# Side-chain requirements for a nanobody against bacterial profilin

The site considered here on bacterial profilin poses a mixed chemical problem. Aromatic and aliphatic side chains lie among acidic and basic ones, spread over helices, strands and loops. A binder must cover the nonpolar surface without depriving the neighboring polar groups of hydrogen-bonding partners.

Target sequence: MSVATPDWVARHDAKLVASENGQSWMLFFGDELTYLISLIPSKGKHGVKIMQTINGKQLPCDKIFDTADEACLAGLDVFRAKVGW

Starting nanobody (VHH): QVQLVESGGGLVQAGGSLRLSCAASGFTFSLYRMAWYRQAPGKEREWVAAISAKNGKPKYADSVKGRFTISRDNAKNTVYLQMNSLKPEDTAVYYCYVLLDEGYWGQGTQVTVSA

The two are predicted to dock like this:
Amino acid sequence: MSVATPDWVARHDAKLVASENGQSWMLFFGDELTYLISLIPSKGKHGVKIMQTINGKQLPCDKIFDTADEACLAGLDVFRAKVGW
Amino acid sequence: QVQLVESGGGLVQAGGSLRLSCAASGFTFSLYRMAWYRQAPGKEREWVAAISAKNGKPKYADSVKGRFTISRDNAKNTVYLQMNSLKPEDTAVYYCYVLLDEGYWGQGTQVTVSA
Repeated sequence: MSVATPDWVARHDAKLVASENGQSWMLFFGDELTYLISLIPSKGKHGVKIMQTINGKQLPCDKIFDTADEACLAGLDVFRAKVGW
Repeated sequence: QVQLVESGGGLVQAGGSLRLSCAASGFTFSLYRMAWYRQAPGKEREWVAAISAKNGKPKYADSVKGRFTISRDNAKNTVYLQMNSLKPEDTAVYYCYVLLDEGYWGQGTQVTVSA
């Protein structure tokens, strides 16, 4: 099991569904999938990819983690900051 | 440029009603979920209601369910919050919110409910 769903998600009427490998998440409002958040290789380290599902647009993100464990633990905080929650 | 402009706040006695409006511009309004939040003094901003883009389905926080109604008018790029049976604990600044490439907030409109 990877990272548990953060408490702040439900406070914004949202739901996160993690992938089996714990390296990506689907964000839903109700039944509507709205964002895909993924850990990806970046600059020889670990980055975060955020994509809007409605248009397939990847959102700018420059946060980089030194290790995969750090990325798994804190990657969702990158998304939280981006969306202003 | 994304803009969200709330209006309709004011002072009202407990049991009264107000209707808030949020005029939106700078994005394709009909494609996106719209939400209302509120922030009472000294408290964190809390989610109040949302309305989906796809089917117009509303959702409400438990504290307002049955008293507040969210609606949208895609032709006017406007989301509304009808607030009935208002209580002093509904006193807050009310914010319109949309999640696009990032989260966007309006400037807020003050609602004050006197006992």

All structures and binding effects described here are computed estimates, and none has been tested by experiment. Residues are numbered sequentially along each chain, without an antibody numbering scheme. Substitutions are always in the nanobody, and each trial is compared with the parent, the best design up to that point.

In the starting model, nanobody CDR1 rests against target Phe29 and Ile54, while framework residues Tyr37 and Trp47 meet target His12 and Asp13. Lys59 in CDR2 forms a salt bridge with the same aspartate. CDR3 extends over the target's strands toward its C-terminal residues, Lys82 to Trp85.

## 1. L31F

L31F leaves predicted binding essentially unchanged. Leu31 in CDR1 packs against target Ile54, and phenylalanine does the same. The larger ring finds no additional partner, which suggests that either hydrophobic side chain serves this contact. The starting design remains the parent.

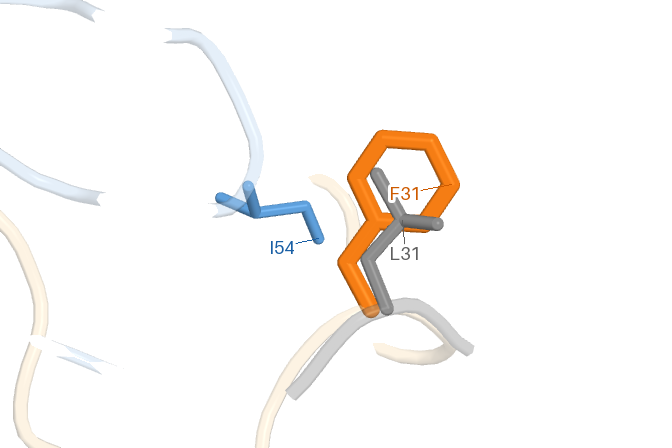
L31F is shown beside target Ile54, with the old side chain gray, the new one orange and target residues blue. Each close-up shows one of several predicted models, with close polar atoms joined by dashes; the description keeps to bonds found in a majority of the models.

## 2. G103N

G103N is predicted to diminish binding. Gly103 in CDR3 forms a main-chain hydrogen bond with the backbone of target Lys82, whereas the asparagine variant has no reliable pose. Glycine permits close approach and unusual backbone angles, either of which may be needed here. The substitution is discarded.

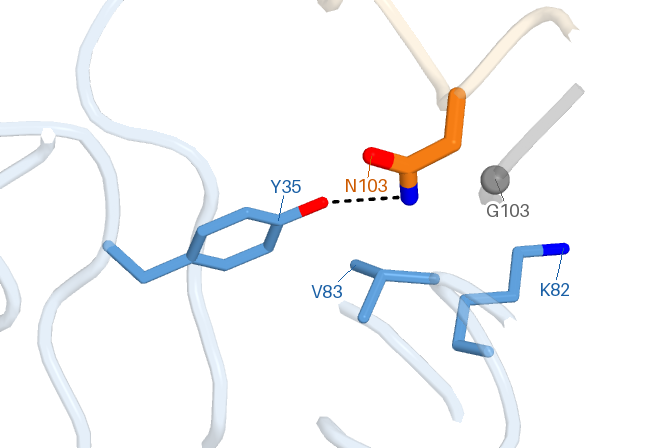
G103N is shown with target Tyr35, Lys82 and Val83.

## 3. R33L/L100F

With R33L/L100F, the modelled interface improves greatly. Arg33 in CDR1 forms a salt bridge with target Asp13 and packs against Phe29. Leucine gives up the salt bridge but keeps the Phe29 contact, lies against target Glu32 and hydrogen-bonds to it through its own backbone. In CDR3, Leu100 makes backbone hydrogen bonds to target Tyr35 and Gln52, while its replacement, Phe100, packs against target Ile54.

The pose also shifts. Nanobody Ser52 and Lys54 gain hydrogen bonds to target Asp31, the latter to its backbone. Nanobody Tyr97 reaches target Phe29, and Leu99 loses its packing against target Tyr35. A compact hydrophobe at position 33 may let CDR1 and CDR2 settle against the target's acidic stretch, although the two substitutions cannot be credited separately. Both are carried into the new parent.

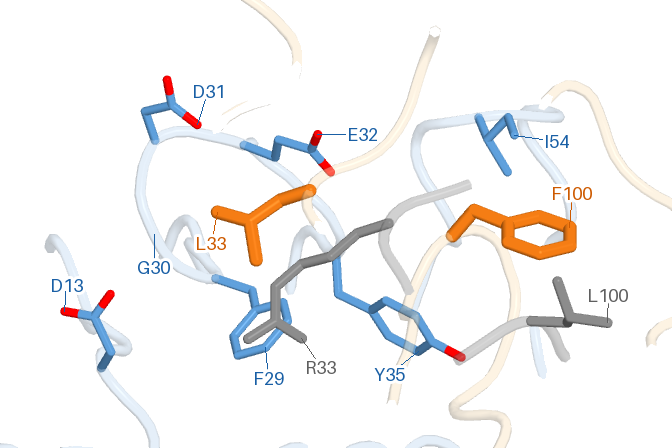
R33L/L100F is shown with target Asp13, Phe29, Gly30, Asp31, Glu32, Tyr35 and Ile54.

## 4. Y32V/Y97M

Y32V/Y97M is inferior to the parent by the score. Tyr32 in CDR1 packs against target Ile54, but the shorter valine makes no persistent contact. Tyr97 in CDR3 packs against target Phe29 and Trp85 and hydrogen-bonds to Trp85 and the backbone of Val83. Methionine preserves the packing without either bond.

Nanobody Trp105 also loses its hydrogen bond to the backbone of target Gly84. New contacts from nanobody Ala35, Tyr37 and Leu99, to target Phe29, Trp85 and Phe79 respectively, apparently do not compensate. Either substitution could be responsible, and neither is kept.

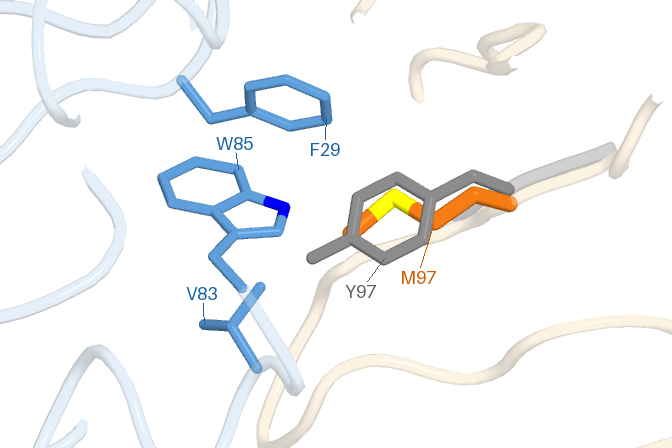
Y97M is shown with target Phe29, Val83 and Trp85.

## 5. S52Q/Y97F

The modelled interface deteriorates sharply with S52Q/Y97F. Ser52 in CDR2 hydrogen-bonds to target Asp31, whereas the longer glutamine only grazes Gly30 and Asp31. Phe97 keeps the packing against target Phe29 and Trp85 but, lacking a hydroxyl, loses both of tyrosine's hydrogen bonds.

Nanobody Leu33 and Lys54 lose their bonds to target Glu32 and Asp31, and Glu102 loses its salt bridge with target Lys82. Nanobody Tyr37 and Trp105 gain contacts at the target's C-terminus. The two hydroxyl groups may help hold the loops in register, though their separate contributions are unresolved. The parent stands.

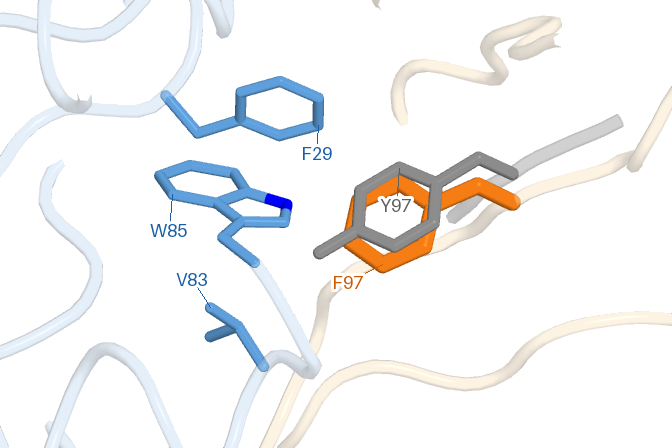
Y97F is shown with target Phe29, Val83 and Trp85.

## 6. F100R

F100R is predicted to boost binding. Arginine packs against target Ile54, as phenylalanine does, and the only other change is the loss of the bond between nanobody Trp105 and the backbone of target Gly84. These contacts do not explain the gain. Possibly arginine's methylene groups supply enough packing while its charged tip is better suited to solvent. Arg100 joins Leu33 in the new parent.

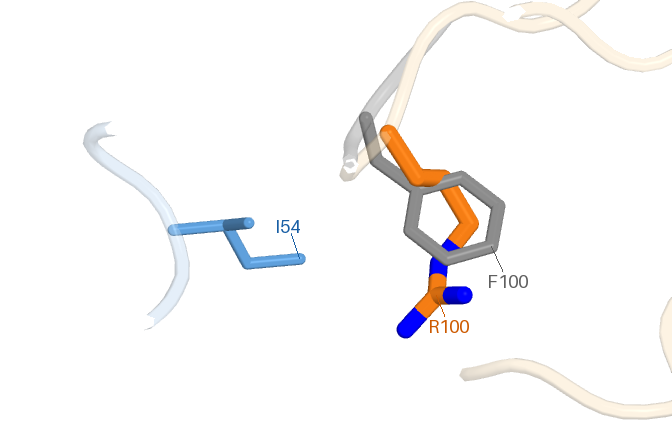
F100R is shown beside target Ile54.

## 7. L33F/K54R

By the score, L33F/K54R is far inferior. In the parent, Leu33 fits against target Phe29 and Glu32, and Lys54 in CDR2 bonds to the backbone of target Asp31. The variant cannot be placed with confidence. Both replacements are bulkier and might crowd this part of the target, but the pair does not reveal which matters. Neither is retained.

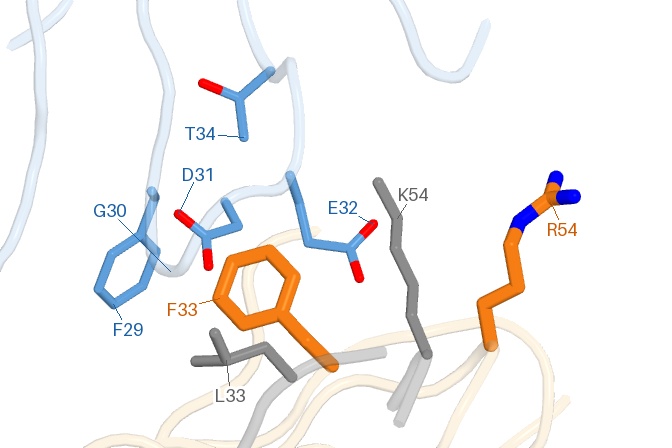
L33F/K54R is shown with target Phe29, Gly30, Asp31, Glu32 and Thr34.

## 8. D101A/G103Q

D101A/G103Q is predicted to diminish binding severely. Both CDR3 positions bind through their main chain in the parent, Asp101 to target Tyr35 and Gln52, and Gly103 to target Lys82. No dependable pose emerges after substitution. A side chain at position 103 may again distort the loop, as suspected for G103N, although the alanine could also contribute. The parent is unchanged.

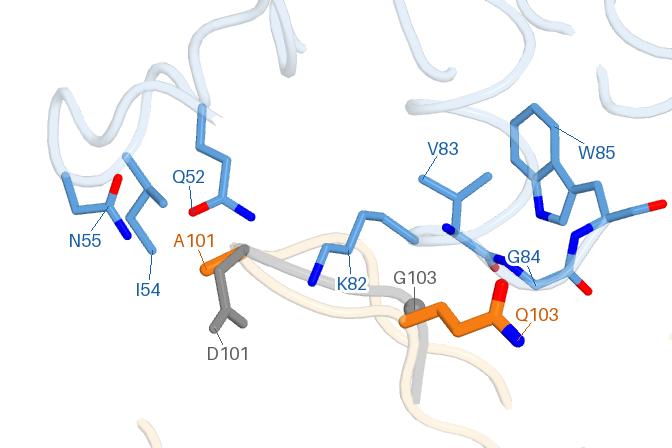
D101A/G103Q is overlaid on the parent's pose, with target Gln52, Ile54, Asn55 and Lys82 to Trp85.

## 9. Y32N/L99F

Y32N/L99F causes a marked deterioration of the modelled interface. The parent's Tyr32 covers target Ile54, and Leu99 in CDR3 packs among target Phe29, Thr34 and Val83. The variant's binding mode is uncertain. Asparagine offers little nonpolar surface to an isoleucine, and phenylalanine may be too large for the space that leucine fills. Either explanation is plausible, and the pair is dropped.

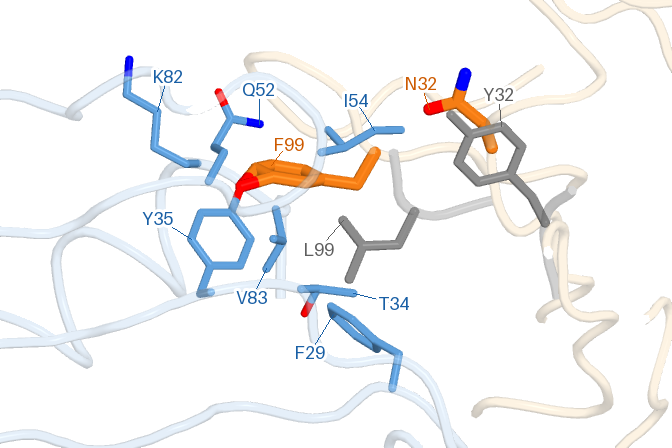
Y32N/L99F is shown with target Phe29, Thr34, Tyr35, Gln52, Ile54, Lys82 and Val83.

## 10. Y32R/R100K

Y32R/R100K is greatly inferior by the score. Nanobody Tyr32 and Arg100 both pack against target Ile54, and replacing them leaves no credible pose. Exchanging the aromatic ring for arginine puts two flexible cations near one hydrophobic residue, which may be unfavorable. Lysine preserves the charge at position 100, but its own effect is unknown. The parent is kept.

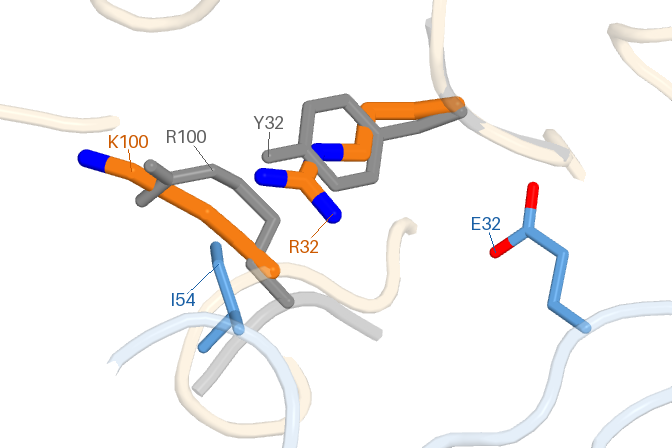
Y32R/R100K is superimposed on the parent's pose, with target Glu32 and Ile54.

## 11. L99V/D101N

L99V/D101N is predicted to diminish binding substantially. The parent's Leu99 reaches target Phe29, Thr34 and Val83, and the Asp101 backbone bonds to target Tyr35 and Gln52. The variant yields no trustworthy arrangement of the two proteins. Valine may be too short to fill the leucine site, while asparagine keeps aspartate's shape but removes its charge. The effects cannot be separated, and neither substitution is adopted.

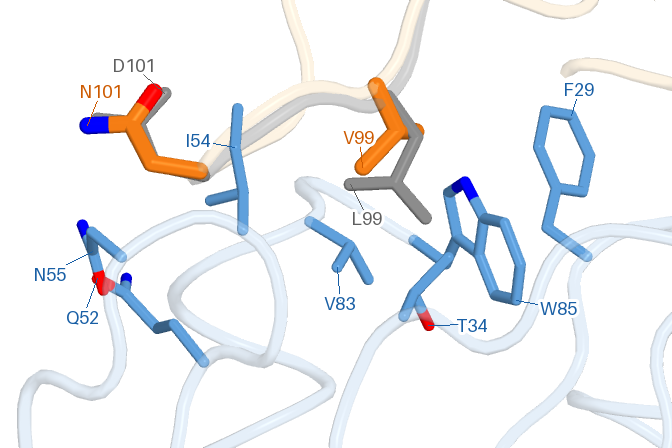
L99V/D101N is laid onto the parent's pose, with target Phe29, Thr34, Gln52, Ile54, Asn55, Val83 and Trp85.

## 12. Y32S/L33F

With Y32S/L33F, the modelled interface deteriorates severely. These adjacent CDR1 residues cover target Ile54, Phe29 and Glu32 in the parent, but the variant's orientation is unresolved. Serine probably cannot replace the ring at position 32, and phenylalanine may crowd position 33. L33F has now fared poorly in two combinations, which implicates it without isolating it. The parent remains.

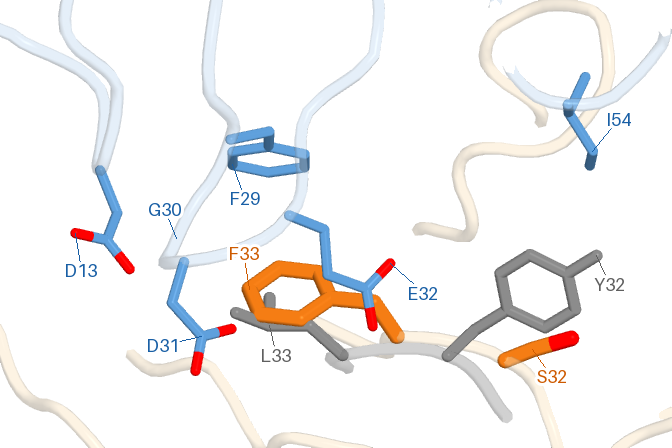
Y32S/L33F is shown with target Asp13, Phe29, Gly30, Asp31, Glu32 and Ile54.

## 13. Y97K

Y97K alone is predicted to cause a large loss of binding. Nanobody Tyr97 combines packing against target Phe29 and Trp85 with hydrogen bonds to Val83 and Trp85, whereas lysine gives no well-defined complex. Lysine can donate hydrogen bonds, but it lacks a flat ring and would bring a charge into largely nonpolar surroundings. Tyrosine is retained.

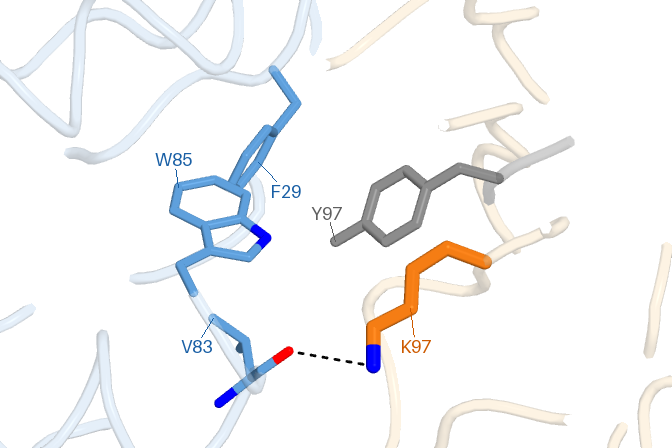
Y97K is shown with target Phe29, Val83 and Trp85.

## 14. D101M

D101M is far inferior to the parent by the score. Nanobody Asp101 bonds to target Tyr35 and Gln52 through backbone atoms that methionine also has, yet the variant has no reliable pose. The contacts therefore do not explain the result. Aspartate may support the conformation of CDR3 or contribute a useful charge, consistent with the poor results of the pairs containing alanine or asparagine here. Asp101 stays.

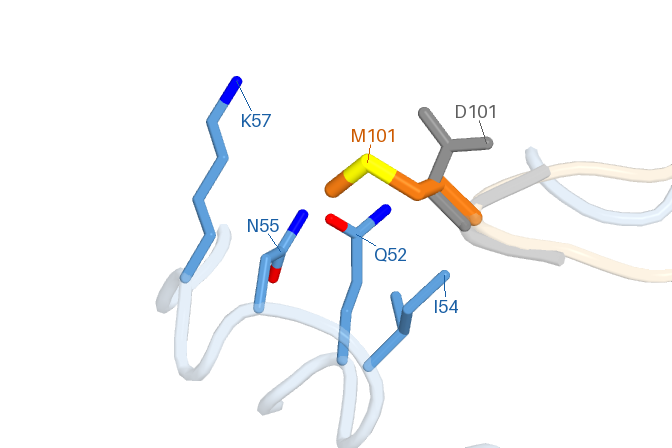
D101M is overlaid on the parent's pose, with target Gln52, Ile54, Asn55 and Lys57.

## 15. Y97R

Y97R is predicted to diminish binding drastically. In place of tyrosine's packing and hydrogen bonds around target Phe29, Val83 and Trp85, no convincing interface is obtained. Arginine has a planar, hydrogen-bonding end group, but it is charged and flexible. Together with the lysine, methionine and phenylalanine variants, this suggests a preference for a neutral ring bearing a hydroxyl. The substitution is not kept.

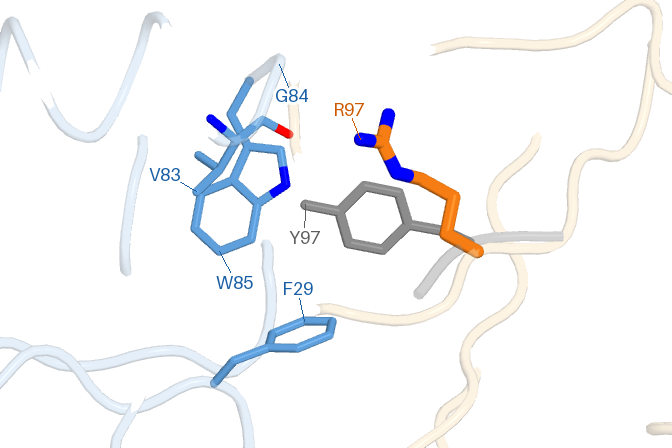
Y97R is superimposed on the parent's pose, with target Phe29, Val83, Gly84 and Trp85.

## 16. L33D

The modelled interface deteriorates greatly with L33D. Nanobody Leu33 packs against target Phe29 and Glu32, while the aspartate variant cannot be positioned reliably. Aspartate removes the nonpolar surface that both leucine and the original arginine offer to Phe29. It would also place a negative charge near target Asp31 and Glu32, where repulsion is likely. Leucine is retained.

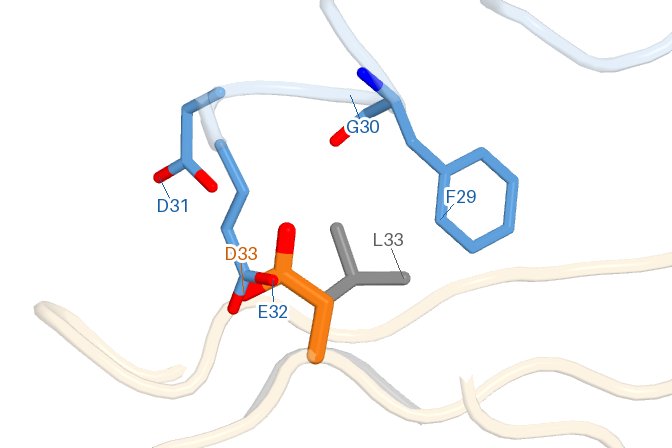
L33D is laid onto the parent's pose, with target Phe29, Gly30, Asp31 and Glu32.

## The resulting design and the requirements of the site

The best design overall is that of trial 6, which differs from the start by R33L/L100R. It is far superior to the starting nanobody by the score, and its interface is predicted with confidence.

Final sequence: QVQLVESGGGLVQAGGSLRLSCAASGFTFSLYLMAWYRQAPGKEREWVAAISAKNGKPKYADSVKGRFTISRDNAKNTVYLQMNSLKPEDTAVYYCYVLRDEGYWGQGTQVTVSA

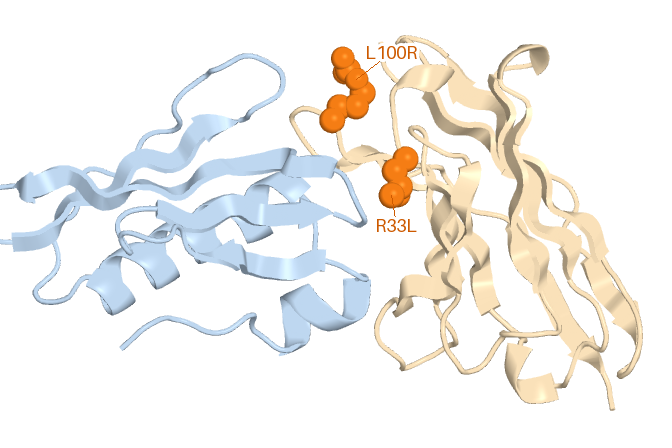
The final complex is shown with the target pale blue, the nanobody pale orange and the side chains that differ from the start as orange spheres.

The predictions favor a closely fitted hydrophobic center around target Phe29, formed by nanobody Leu33, Tyr97 and Leu99. Tyrosine suits position 97 apparently because it both packs and hydrogen-bonds at the target's C-terminus. Target Ile54 is best covered by Tyr32 and Arg100, with arginine preferred to phenylalanine at position 100. The support for Tyr32 and Leu99 comes only from paired substitutions.

Around this center, the models favor keeping the polar contacts in place. Nanobody Asp101 and Gly103 present their backbones to target Tyr35, Gln52 and Lys82, and Ser52 and Lys54 engage target Asp31. Nanobody Tyr37 and Trp47 meet target His12, while Glu44, Lys59 and Glu102 pair with target Arg11, Asp13 and Lys82, although these five were never varied.

The clearest changes to avoid, on these predictions, are an acid at position 33, a cation at 97, methionine at 101 and the replacement of glycine at 103. The paired trials also caution against phenylalanine at 33, resizing Leu99, lengthening Ser52 and removing the ring at 32 or the hydroxyl at 97.